The target is a flavodoxin domain-containing protein from Frateuria, possibly a single domain of it: MGWISRIGPSVAAGSAALVPSWLRALAPPPAARSEAEPALLLAYATQTGVAEYHARDTAARLQRMGVAVRLVEFDVLSIELLASVPRMLLVVSTTYDGEAPDTADAFCDTCMHEPAPLEGLRYGLLSLGDSCYRQFCAFGRRLHAWLQASGAQASFAPVEVDDEDAAAIQEWHRQVSAWIGSLAGGVTRGNG

The starting design is an 82-residue minibinder: DAFLDSLRFIIAEALDLANAGYDGVNLILPDGISAKMYRVGEDVRVEVYHNDELVVVITLVRDENGRFVVDSVEELPESEQQ

Predicted complex (target, then binder):
């Protein structure tokens, strides 16, 4: 089953010759910067895949509400990115020894030792843990403290989930829907 | 029409992200549309899905000034009709 029927030998000589007319209409001009609001940033840090599952489930729920989402693993984050967005959602787990998941190590090591200039950022935080361990939700709590020290504001109390507690997960979805859903239906639509 | 608007949005987002140095991004949009953006060598590949079926592949490359631009957009054939 062929999946590329429009690629010909002239691609090397000039992409414009093989570009369908509808593609030329899609290519943004280099100078224009009058753009729609960026997709909502949703970042996750996971060791075993559980935080990723909940992040993807959250994104699917947002999608059904008409919200575009930038879904990233935590290792994509930088201070520059966090300072460039007005809102984000975070879904993180804590390892059994109280540390951040491996994909958050670089951010923790390079960014979280001092507050950053994040006064323009509002966030929602879902923190996964297991209260059978002494260091319940330790990474999520450290992340929350660092964000507040950086001047960012939690839009609702961080939701801590003990061993996949369904009620806590439902509370997360309720809080996200209340916060983000009203924005998607109102001011952020770009009616003027 | 909504699909074309979503493609415009995806291209704009992907160019902004690539030029800011990011990859490994999933864009999840209304109307069953999503995109997976990742680095392939020095280029950026953007795979666009509609209802979980891959329908468009976009390649971003650096121009002579080091900025990412769209090199190609390949529309994939629809799955065989039943």
């Amino acid at each position: 089953m062929g999946w590329i029927s429009r690629i010909g030998p002239s691609v090397a000589a000039g992409s414009a010759a093989l570009v369908p007319s509808w593609l030329r209409a899609l290519a943004p001009p280099p100078a224009a910067r009058s753009e729609a609001e960026p997709a909502l940033l949703l970042a996750y840090a996971t060791q075993t895949g559980v935080a990723e599952y909940h992040a993807r489930d959250t994104a699917a729920r947002l999608q059904r509400m008409g919200v575009a989402v930038r879904l990233v693993e935590f290792d994509v984050l930088s201070i520059e990115l966090l300072a460039s967005v007005p809102r984000m959602l975070l879904v993180v787990s804590t390892t059994y020894d109280g540390e951040a998941p491996d994909t958050a190590d670089a951010f923790c090591d390079t960014c979280m030792h001092e507050p950053a200039p994040l006064e323009g950022l509002r966030y929602g935080l879902l923190s996964l843990g297991d209260s059978c361990y002494r260091q319940f939700c330790a990474f999520g709590r450290r992340l929350h403290a660092w964000l507040q020290a950086s001047g960012a504001q939690a839009s609702f109390a961080p939701v801590e989930v003990d061993d996949e507690d369904a009620a806590a997960i439902q509370e997360w979805h309720r809080q996200v829907s209340a916060w983000i859903g009203s924005l998607a239906g109102g001011v952020t639509r770009g009616n003027g | 029409d909504a699909f074309l608007d979503s493609l415009r949005f995806i291209i704009a987002e992907a160019l902004d992200l690539a030029n800011a140095g990011y990859d490994g991004v999933n864009l999840i949009l209304p109307d069953g549309i999503s995109a997976k953006m990742y680095r392939v060598g020095e280029d950026v590949r953007v795979e666009v899905y509609h209802n979980d079926e891959l329908v468009v592949v976009i390649t971003l490359v650096r121009d002579e000034n080091g900025r990412f631009v769209v090199d190609s957009v390949e529309e994939l054939p629809e799955s065989e009709q039943q």

The binder's first strand pairs with a target strand, I28 forming backbone hydrogen bonds with target V69 and N26 with target L71. From the binder's first helix, E13 forms a salt bridge with target R70, and I11 rests against target L26. All structures and outcomes here are computed, and none has been tested by experiment.

Carrying L4M, R8N, F9E and Y22A, the binder is predicted to interact far more weakly than its parent, the best design so far. No reliable pose emerges. F9E puts a charge where a ring lay against target A39 and A68, and Y22A removes a side chain that touched target L81 and hydrogen-bonded to target S78. Either could be costly, but the four replacements cannot be separated.

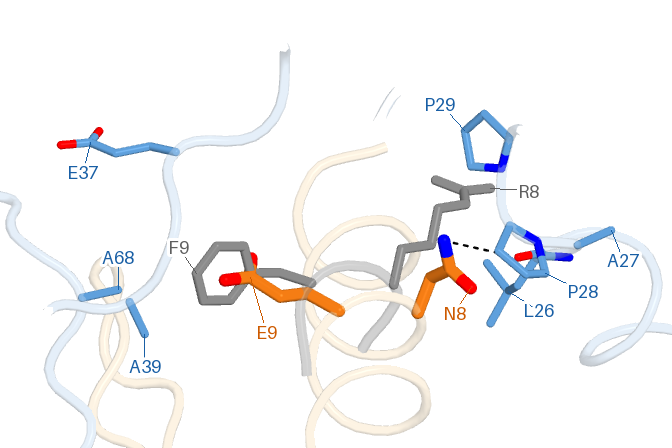
F9E and R8N near target L26, A39 and A68, with old side chains gray, new ones orange and target residues blue. Each close-up shows one of several predicted models, with close polar atoms joined by dashes; a bond that most other predictions lack is treated as absent in the text.

The next candidate combines D16K and P30V, and appears in the model to impair binding severely. Its placement is uncertain. Binder D16 had no stable contact, whereas P30 sat against target G66, so the loss of proline's rigid ring is one possible cause and the charge reversal another.

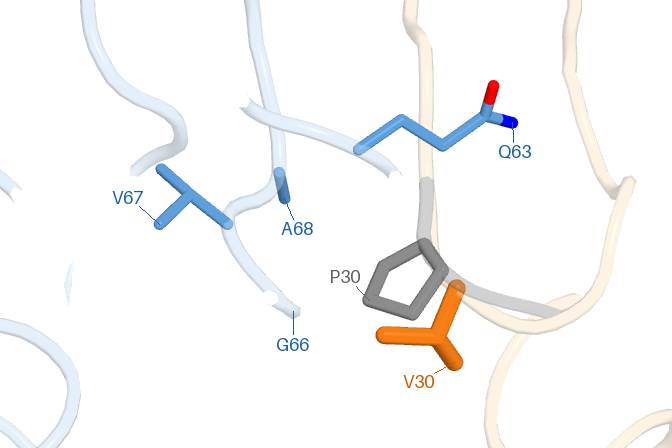
P30V, laid onto the parent's pose, beside target Q63, G66, V67 and A68.

With N26E, the predicted interface is much better than the parent's. The pose shifts, and this strand position keeps its backbone bond to target L71 while adding a salt bridge to target R56. Glutamate's extra length and negative charge probably suit the nearby arginine. This candidate becomes the parent.

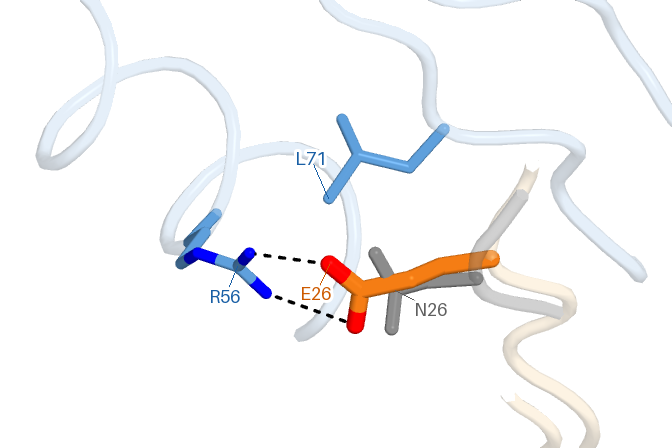
N26E with target R56 and L71.

For G24K, the computed outcome is essentially no change. Glycine only grazed the target, and lysine reaches target E73 to form a salt bridge. However, the pose moves and binder Y22 loses its hydrogen bond to the backbone of target L81, which may offset the gain. The parent is kept.

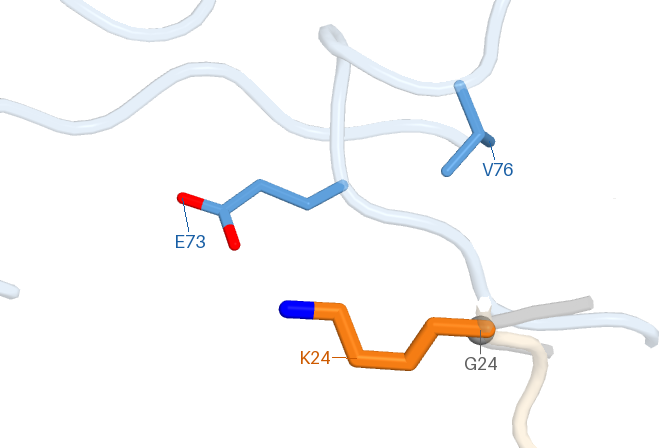
G24K with target E73 and V76.

The modelled result of L27E, L29S, V61N and E74T is a heavy loss, with no dependable pose. Binder L27 lay against target R70, and L29 bonded through its backbone to target Q63; the other two had no lasting contact. Replacing three hydrophobic strand residues with polar ones may unsettle the binder's own fold.

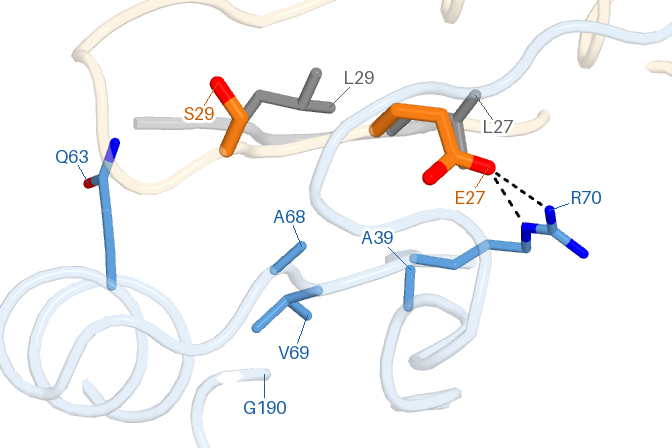
L27E and L29S near target A39, Q63, A68, V69 and R70.

After D5Q, predicted binding is weaker. The aspartate only brushed target N191 and G192, and glutamine holds no contact. In the shifted pose, binder L7 and R8 actually gain contacts with the target helix around W22 and L26, so the contacts do not explain the decline.

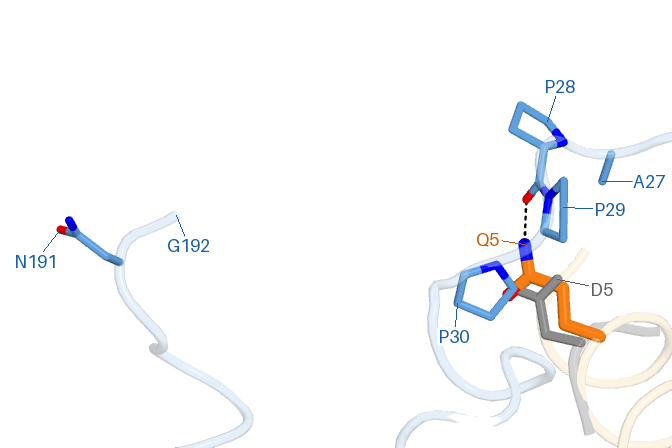
D5Q near target A27 to P30, N191 and G192.

Bearing Y22I and L29A, the binder forms a stronger predicted interaction than the parent. The pose adjusts, and isoleucine still meets target L81, although tyrosine's hydrogen bonds are gone. Alanine retains the backbone bond to target Q63. A nonpolar contact thus seems sufficient at binder position 22, though neither replacement can be credited alone. Both are carried forward.

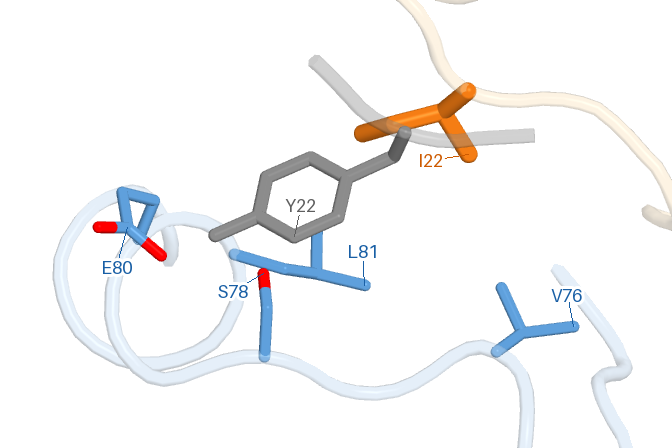
Y22I among target V76, S78, E80 and L81.

Modelled together, D23S, L27W, S34E and D52G appear to enhance binding. The new side chains touch the target lightly at most, and tryptophan engages target R70 less than leucine did. The benefit may come from the changed pose, in which binder I28 gains contact with target A59, and binder P30 with target V67 and A68. All four enter the parent.

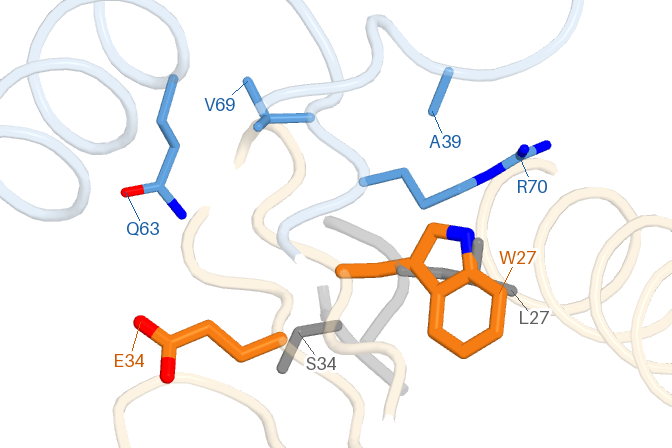
L27W and S34E near target A39, Q63, V69 and R70.

For E13A, V73T, E74R and E75S, the predicted interface is worse than the parent's. Alanine gives up binder E13's salt bridge to target R70, its hydrogen bond to the backbone of target A39 and its contact with target P38. The other three, on the binder's fifth strand, lose their hold on target W3, I4 and W22 as the pose shifts. Two separate patches suffer at once.

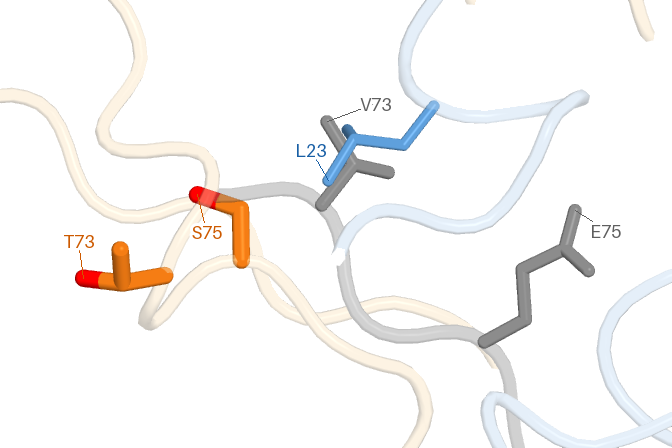
V73T and E75S near target L23, with the old binder laid onto the new pose.

The computed effect of E13D and P30A on engagement is a loss. Aspartate keeps the salt bridge to target R70 but, one carbon shorter, no longer engages target P38 or A39. Alanine lacks proline's contacts with target G66, V67 and A68, and binder I28 slips off target A59. Preserving charge may not be enough, although the proline could account for the result.

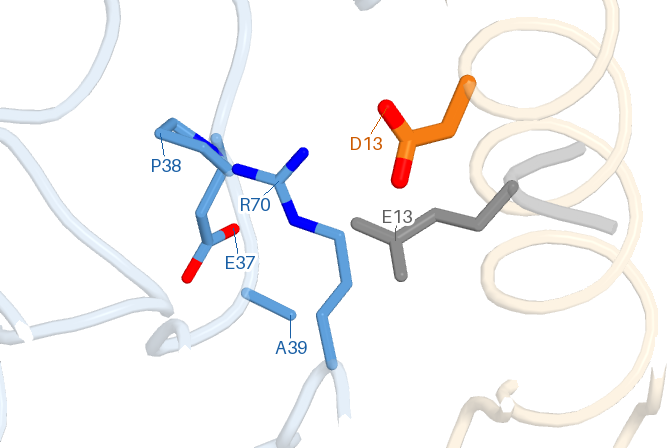
E13D with target E37, P38, A39 and R70.

Relative to the parent, R8K, E13M, E75D and L76F give a large predicted loss. The pose changes, and none of the four new residues holds a contact. Methionine cannot reproduce binder E13's salt bridge, and aspartate does not take up E75's place against target W3 and W22. Both losses plausibly contribute.

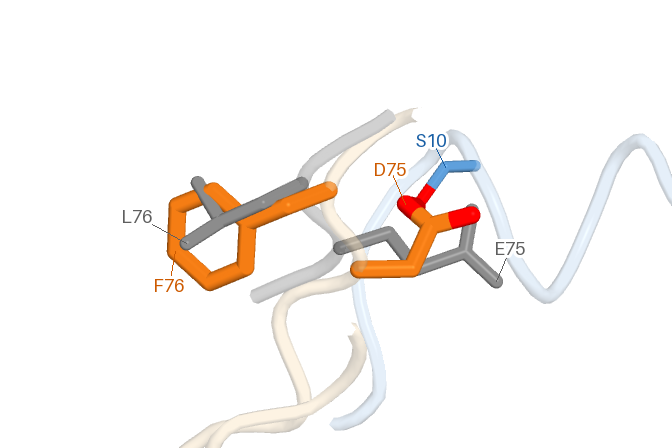
E75D and L76F near target S10, with the old binder laid onto the new pose.

With I11F, A12Y, E26V and E75A, binding is expected to be weaker. Valine keeps the backbone bond to target L71 but forfeits the salt bridge to target R56. Phenylalanine loses isoleucine's contact with target L26, and alanine leaves target W3 and W22. Tyrosine does reach target P29 and R33, and binder D16 pairs with that arginine, but these additions apparently fail to compensate.

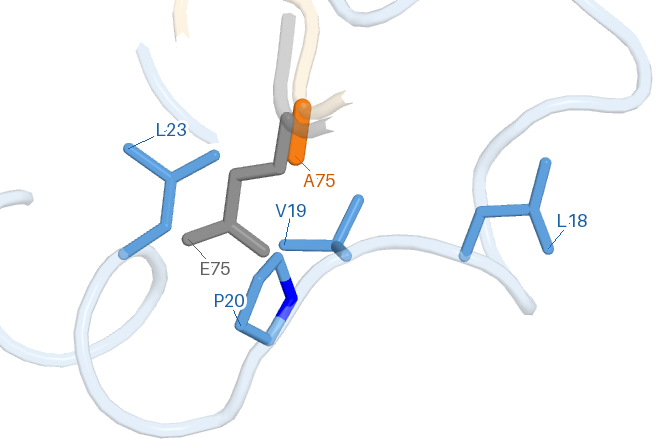
E75A near target L18, V19, P20 and L23, with the old binder laid onto the new pose.

Carrying S23A and I28L, the binder makes a weaker modelled interaction than the parent. The contacts offer no explanation: position 23 still skims target V76, and leucine keeps isoleucine's partners, target A59, Q63, V69 and L71. Isoleucine's branching close to the backbone generally favors strands, which might matter here.

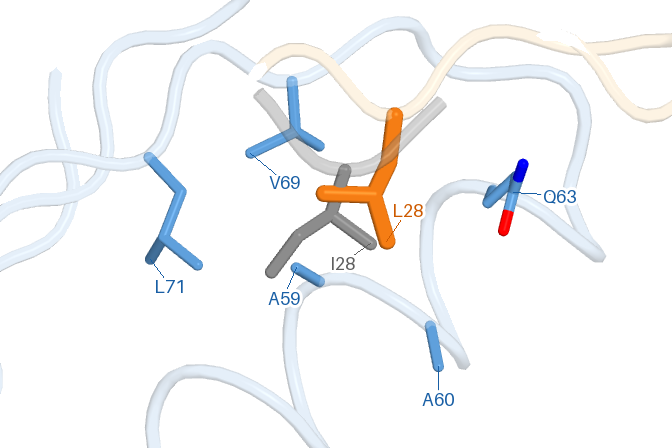
I28L among target A59, A60, Q63, V69 and L71.

The pair L7N and R8K appears in the model to impair binding greatly. The pose moves, and polar asparagine loses leucine's contact with target W22, while lysine grazes target A25 much as arginine did. The lost hydrophobic contact is the more obvious suspect, but R8K is never tested alone.

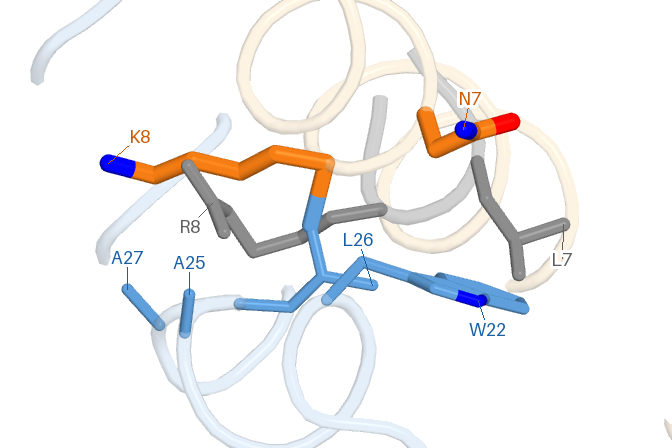
L7N and R8K beside target W22, A25, L26 and A27.

With A12Q, the predicted interface is about equal to the parent's. Neither side chain at this helix position maintains a target contact, so there seems to be room for glutamine but little for it to do. The parent is unchanged.

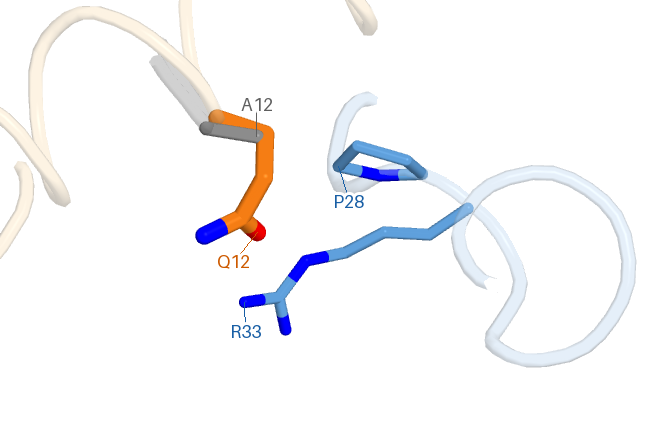
A12Q near target P28 and R33.

For E74L, the computed outcome is no appreciable change. Leucine lies against target I4 just as glutamate did, suggesting that this contact uses the side chain's carbon atoms and does not need its charge. The replacement is not adopted.

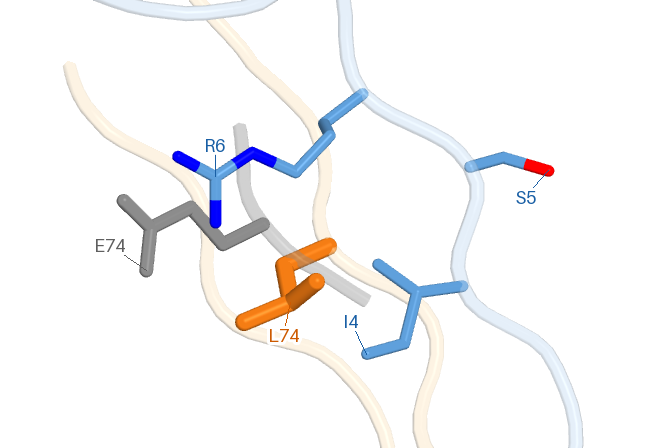
E74L beside target I4, S5 and R6.

The best design carries Y22I, D23S, N26E, L27W, L29A, S34E and D52G. Its modelled interface is confident, and it is predicted to bind far better than the starting design.

Its sequence is: DAFLDSLRFIIAEALDLANAGISGVEWIAPDGIEAKMYRVGEDVRVEVYHNGELVVVITLVRDENGRFVVDSVEELPESEQQ

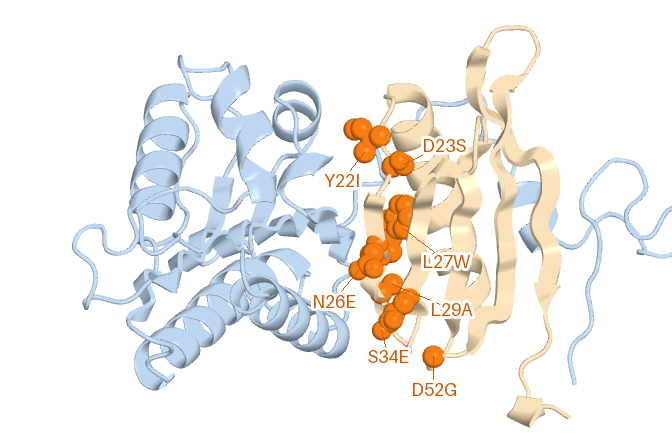
The final complex, with the target pale blue, the binder pale orange and side chains that differ from the start as orange spheres.

The predictions favor a binder strand paired with target V69 and L71, with acidic side chains meeting the two nearby arginines. Glutamate at binder position 26, facing target R56, is the one gain isolated by a single replacement. Glutamate also appears preferable at position 13, where it reaches both target R70 and the backbone of target A39. Along the strand, isoleucine at 28 and proline at 30 are favored, and alanine suffices at 29.

Around this core, the models favor hydrophobic residues at binder positions 7, 9, 11 and 22, against target W22, A39, L26 and L81 respectively. Binder V73 and the long side chain of E75 cover target W22 and W3, while position 74 accepts glutamate or leucine. The changes to avoid, judged mostly from combined replacements, are shortening or neutralizing the glutamates at 13, 26 and 75, removing the proline, and making the hydrophobic contacts polar. An added salt bridge at the edge, as at position 24, need not improve predicted binding.